# Redesigning a minibinder against RelE

The target was the bacterial addiction module toxin RelE.

Target sequence: MNLKIVVRKQAEADIAAAAIWYDQQNPGLGTEYLRAVDVCIASIARNPAMYATVYRTVKRALLRRFPYGIFYIITNENIVIIACLHGKQNPNRIKSRS

Starting binder sequence: NRKRRKREKRRARRLRRIIKPLIKILYKILKSQLKAIKGKKGKHKSKADKKIEKKLERKLEAYKKKMKIVEKADKEELLDILRELIEEEEQ

Predicted starting complex, target first:
């Protein structure tokens, strides 16, 4: 049975804020970022154990083209996406969410 | 005045341009989540699973309403949608 992708509200907010920021820099860039997010989430869903653990049980999958990582945990029934953060952001944000 | 109204119209158009695809991708993810829980072995769906399913249905409906509103929303309505999307806490 395939695990279900669950996106936490804070991760939704991360994705939204970055998409808006990118589109403000260059119209259409936010949409390209969102496509990269979609592809990355699909990849996590296919192979949730594939990506490296970066803090306790939290795993990270990097986006293509954009310096962002999608952070998630695996439970018995779910893949829970807890953050989508820029590589230069403070790693303590993962600790507070995990 | 006319200059302020033109800037607000431009900003509303830019907001709508990114808010629409953002809502669409979040809606797609939620719909996929709901599909997965509905496809779970129905005869042993737990009380917790049923609660999650109802929460997802409500959230999905809220996104559907946002998709309808965004086409005709003015700047202030678009800003309200944006604030909800970037808010970290669900209410």
């Amino acid at each position: 049975m395939n695990l279900k992708i669950v996106v936490r509200k804070q991760a939704e907010a991360d994705i939204a804020a970055a998409a808006i920021w990118y589109d403000q820099q260059n119209p259409g860039l936010g949409t390209e970022y969102l496509r990269a997010v979609d592809v990355c989430i699909a990849s996590i869903a296919r192979n949730p154990a594939m990506y490296a653990t970066v803090y306790r049980t939290v795993k990270r999958a990097l986006l293509r083209r954009f310096p962002y990582g999608i952070f998630y945990i695996i439970t018995n029934e779910n893949i829970v996406i807890i953050a989508c953060l820029h590589g230069k952001q403070n790693p303590n944000r993962i600790k507070s969410r995990s | 005045n006319r200059k302020r109204r033109k800037r607000e119209k431009r900003r509303a158009r830019r907001l709508r341009r990114i808010i629409k695809p953002l809502i669409k991708i979040l809606y797609k993810i939620l719909k996929s989540q709901l599909k997965a829980i509905k496809g779970k072995k129905g005869k042993h769906k737990s009380k917790a699973d049923k609660k999650i399913e109802k929460k997802l249905e409500r959230k999905l409906e809220a996104y559907k309403k946002k998709m309808k509103i965004v086409e005709k929303a003015d700047k202030e309505e678009l800003l309200d949608i944006l604030r909800e999307l970037i808010e970290e806490e669900e209410q």

All structures and binding effects were computed, not measured.

## 1. L26K

The change L26K, in the binder's first helix, was far inferior by the score to the starting design, which remained the reference. L26 had rested against RelE's E12, and with lysine the binder could not be placed reliably. Despite the nearby acid, this position probably needed a nonpolar side chain, since burying a charge is costly.

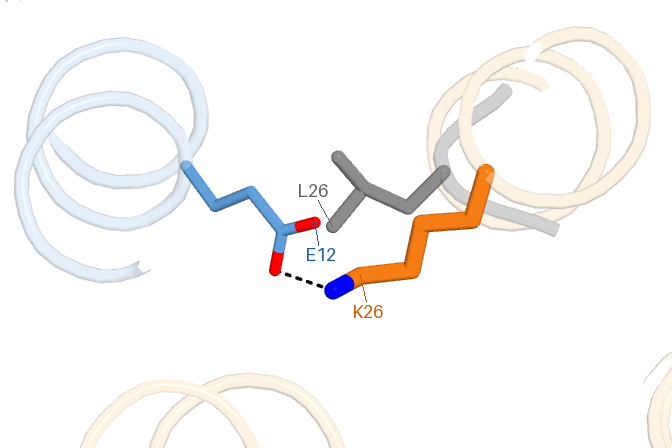
L26K beside RelE's E12, with the old side chain gray, the new one orange and target residues blue. The close-ups each come from a single predicted structure, whose polar contacts are dashed; a bond that most other predictions lack is treated as absent in the text.

## 2. L85K

L85K, in the third helix, also proved far inferior. The leucine had only grazed RelE's K9, E12, A13 and A16, yet the candidate had no dependable binding mode. Light contact evidently did not mean freedom to substitute; a charge may have been unwelcome beside the target's alanines and lysine.

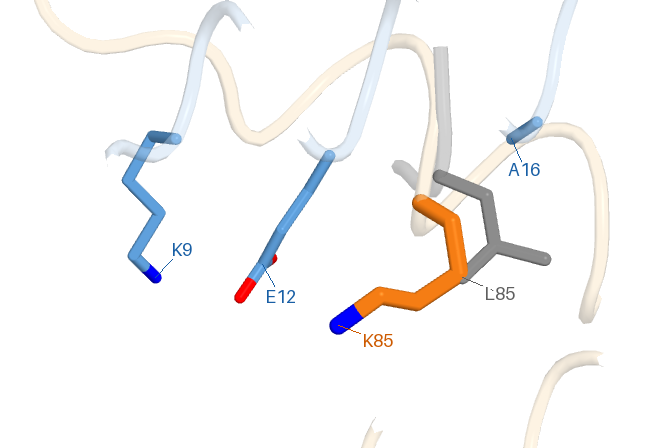
L85K with RelE's K9, E12 and A16.

## 3. K40P

By the score, K40P in the loop after the first helix was inferior to the reference. K40 had formed a salt bridge with RelE's E77 while lying near the target's like-charged K4, whereas proline made no lasting contact. Either the lost bridge or a constrained loop backbone could have been responsible.

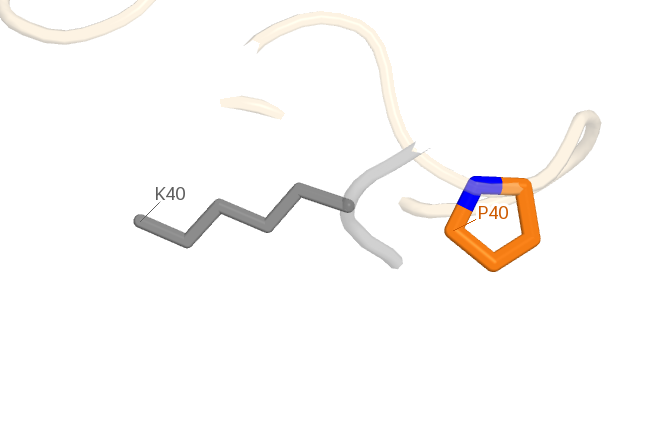
K40P, with the old binder laid onto the new pose and no target residue close enough to draw.

## 4. E88I

Introducing E88I into the binder's C-terminal tail gave an inferior candidate. Isoleucine kept the contact with RelE's Q10 and removed a negative charge near its D14, but gave up salt bridges to its R93 and R97. That loss seemed to outweigh any relief from repulsion.

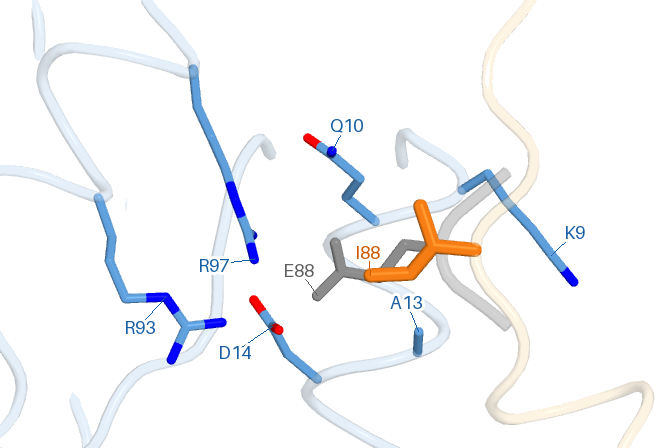
E88I among RelE's Q10, D14, R93 and R97.

## 5. R14H, L85A and E89M

This candidate combined R14H in the first helix, L85A in the third and E89M in the tail, and was far inferior by the score. Binder R14 had brushed RelE's D23 and Q24, and binder E89 the target's K9; afterwards, the complex could not be modelled with confidence. The L85K result made position 85 a suspect, though the three effects could not be separated.

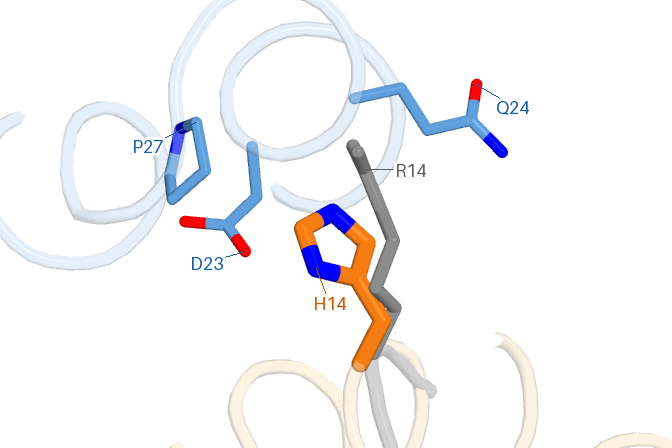
R14H near RelE's D23, Q24 and P27, with the variant laid onto the earlier design's pose.

## 6. Q33L

Q33L, late in the first helix, scored as far inferior. The glutamine had lain against RelE's V6 and hydrogen-bonded to the backbone of its V7. Leucine's side chain cannot make such a bond, which may explain why the binder's placement became uncertain.

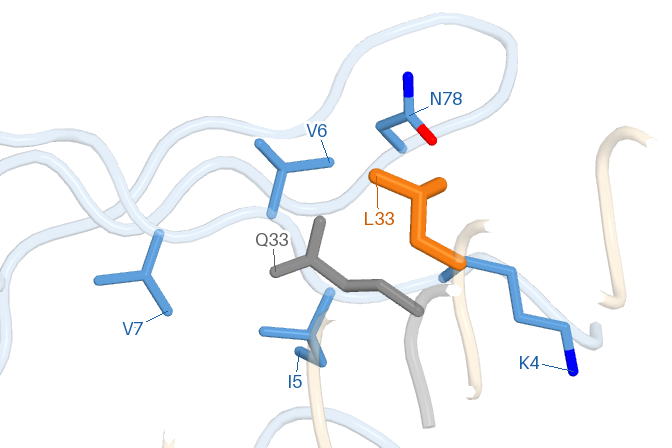
Q33L beside RelE's K4, I5, V6 and V7.

## 7. I86L

The third-helix change I86L was superior by the score and became the reference. Leucine retained the contacts with RelE's A16 and A17 and also reached its I20. Moving the side-chain branch outward probably suited this nonpolar helical face.

The salt bridges from binder K40 and E88 disappeared in this model. They were therefore apparently dispensable, which weakened the electrostatic explanations for K40P and E88I.

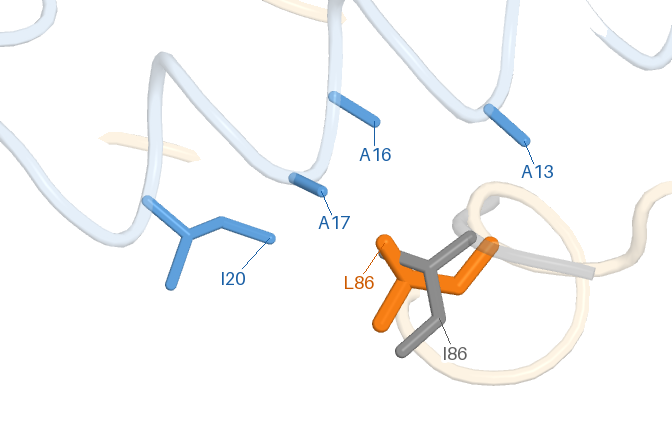
I86L against RelE's A13, A16, A17 and I20.

## 8. I29V

Adding I29V in the first helix produced a superior candidate, which was carried forward. Isoleucine had touched V7 on a RelE strand; the smaller valine touched both I5 and V7. Backbone hydrogen bonds also appeared from binder R17 to target T31 and from binder E87 to target K9. Trimming one carbon may have let the binder settle more closely.

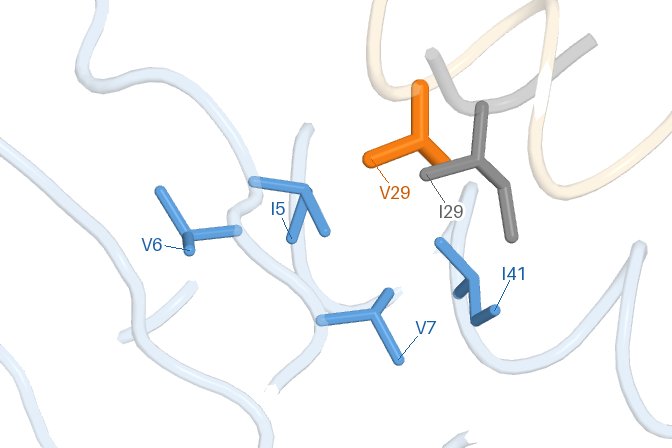
I29V with RelE's I5, V6, V7 and I41.

## 9. A48K

A48K, in the second helix, left the score essentially unchanged and was not kept. Neither alanine nor lysine engaged RelE consistently, as expected for a position outside the main interface.

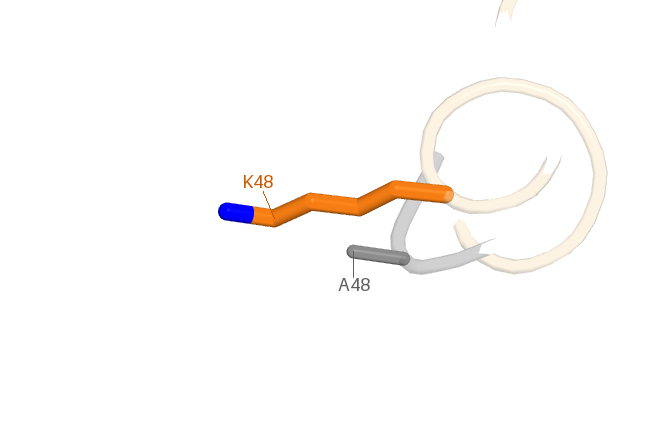
A48K, with no target residue near enough to draw.

## 10. L26M, K35D and L85F

Together, L26M and K35D in the first helix and L85F in the third were superior by the score, and all three entered the reference. Methionine kept the contacts that leucine by then made with RelE's V7 and E12, while binder position 35 stayed clear of the target. Phenylalanine preserved a backbone hydrogen bond to RelE's K9 and added packing against its E12. The broader ring was a plausible source of the gain, but no change was tested alone.

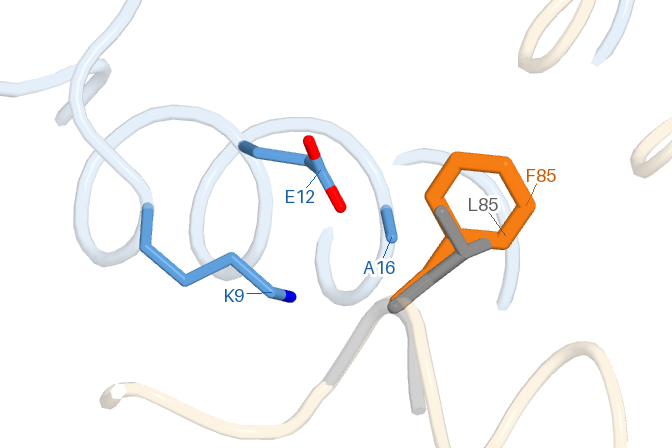
L85F beside RelE's K9, E12 and A16.

## 11. F85R

F85R was far inferior to the new reference. Arginine formed a salt bridge with RelE's E12, but the ring's packing was lost, as were the backbone hydrogen bonds from binder positions 85 and 87 to target K9. A new bond from binder Q33 to the backbone of target I5 did not compensate. Taken with L85K, this suggested that nonpolar packing mattered more here than charge pairing.

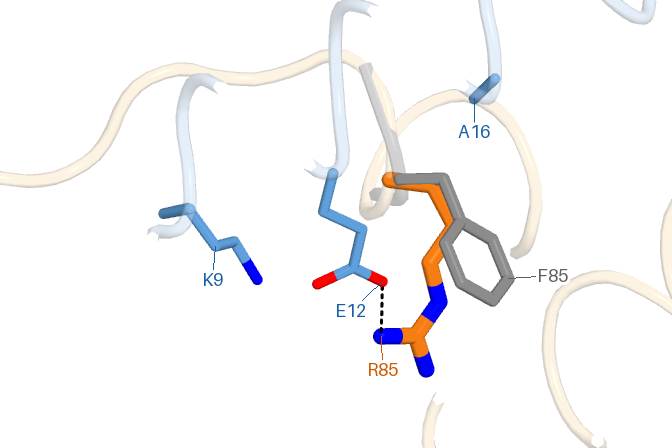
F85R with RelE's K9, E12 and A16.

## 12. P21L

The first-helix change P21L scored about level with the reference, which stood. Leucine kept proline's contact with RelE's L34 and added T31. Binder R14 gained a salt bridge to target D23, but binder R17 lost its bond to target T31, and binder I18 replaced L86 against target I20. These gains and losses appeared to cancel.

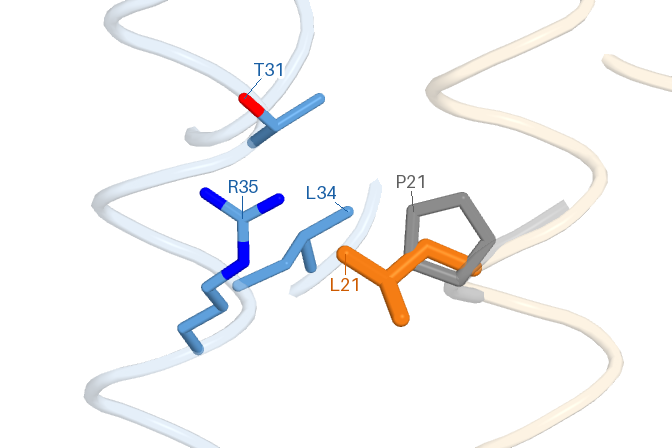
P21L near RelE's T31, L34 and R35.

## 13. A48K

Tried on the updated reference, A48K was again comparable by the score and was not adopted. This time lysine formed a salt bridge with RelE's E77, where alanine had made no stable contact. Peripheral ion pairs often contribute little because water competes for both charges, and that may have applied here.

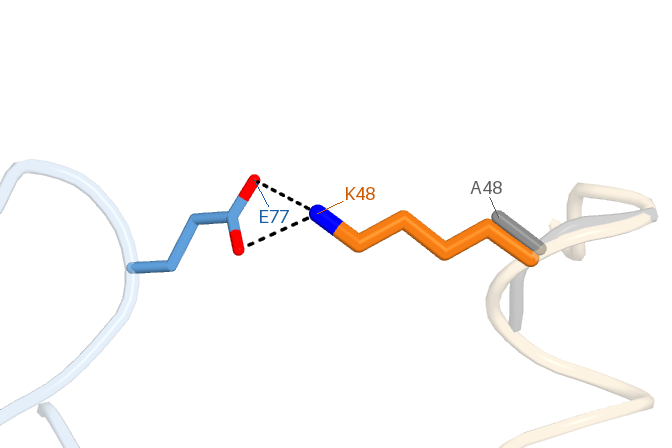
A48K with RelE's E77.

## 14. Y63S, L82R and L86F

Y63S in the second helix, with L82R and L86F in the third, made a far inferior candidate. Binder Y63 had hydrogen-bonded to RelE's E12, while the two leucines between them covered its A16, A17 and I20. No trustworthy arrangement remained. The lost tyrosine bond, a charge on a nonpolar patch or an oversized ring could each have contributed.

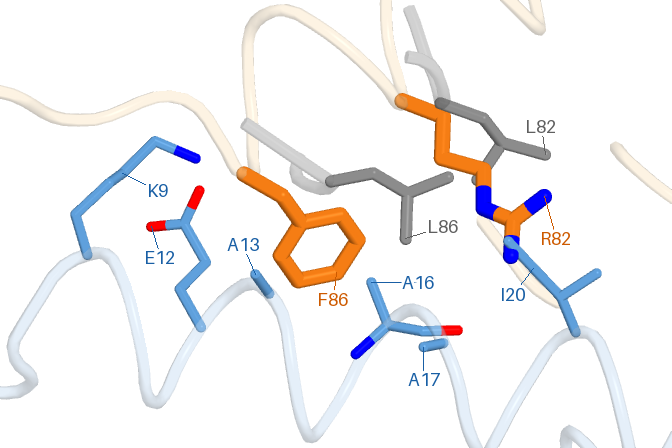
L86F and L82R near RelE's A16, A17 and I20, with the variant laid onto the earlier design's pose.

## 15. L22W, I25M and E90N

By the score, L22W and I25M in the first helix plus E90N in the tail were far inferior. Binder L22 had contacted RelE's A16 and L34, and binder I25 the target's L34 and D38, while the tail glutamate merely skimmed target K9. The new complex was too uncertain to interpret. Crowding by tryptophan was a reasonable guess, though the other changes could not be excluded.

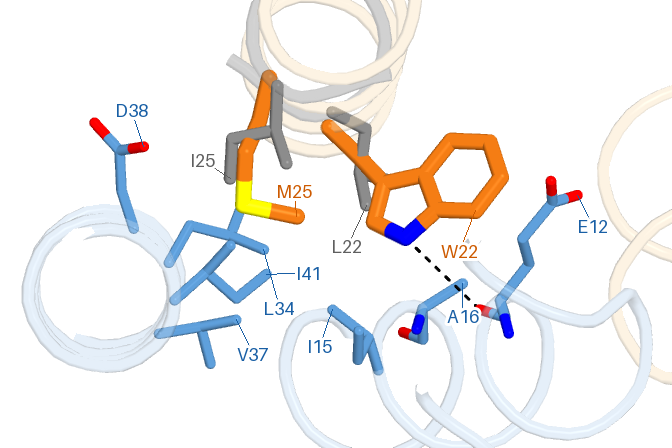
I25M and L22W among RelE's I15, A16, L34, V37 and D38.

## 16. R17K, A36V and E76K

A candidate with R17K and A36V in the first helix and E76K in the third roughly tied with the reference and was not retained. K17 preserved the backbone hydrogen bond to RelE's T31, V36 reached the target's N2 as well as K4, and position 76 remained off the interface. Binder Q33 shifted from target V6 to K4 and I5, bonding to the latter's backbone. These extra contacts brought no evident benefit.

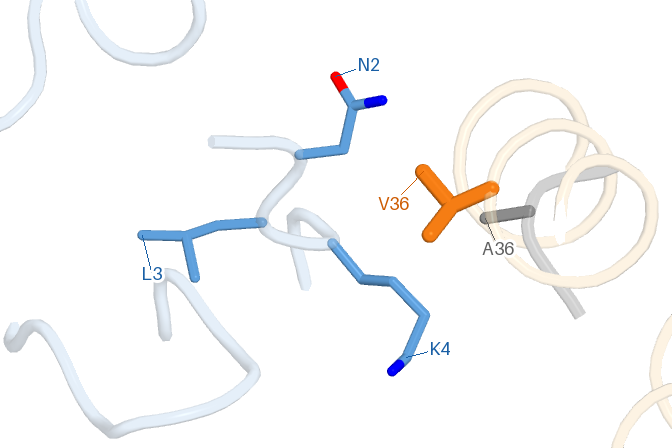
A36V beside RelE's N2, L3 and K4.

## The resulting design

The best design was candidate 10, which carried L26M, I29V, K35D, L85F and I86L. It was far superior to the start by the score, and its interface was predicted with confidence.

Final binder sequence: NRKRRKREKRRARRLRRIIKPLIKIMYKVLKSQLDAIKGKKGKHKSKADKKIEKKLERKLEAYKKKMKIVEKADKEELLDILREFLEEEEQ

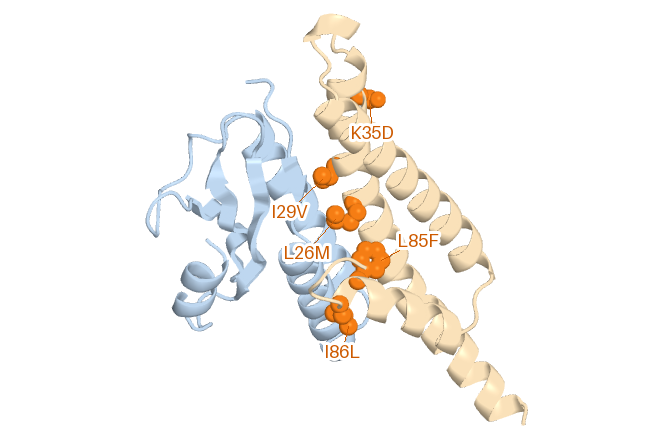
The final complex, with RelE pale blue, the binder pale orange and side chains that differ from the start as orange spheres.

The predictions favored a largely nonpolar surface built from the binder's first and third helices. In the first, I18, P21, L22 and I25 covered RelE's helices around A16, A19 and L34. Binder position 29 preferred valine to isoleucine against the target strand, and position 26 accepted leucine or methionine. In the third helix, leucines at 82 and 86 suited the patch around target I20, and position 85 appeared to want a large hydrophobic side chain.

Polar support came from binder Y63 to target E12, from binder K28 to target D38, and from backbone bonds to target K9. Glutamine was favored over leucine at binder position 33, although its original hydrogen bond was absent from the final model.

The predictions most clearly disfavored positive charge at binder positions 26 and 85, even with RelE's E12 nearby. They also argued against K40P and E88I and, less conclusively, against bulky rings at 22 and 86 or a charge at 82. Overall, they favored close nonpolar fit over additional salt bridges.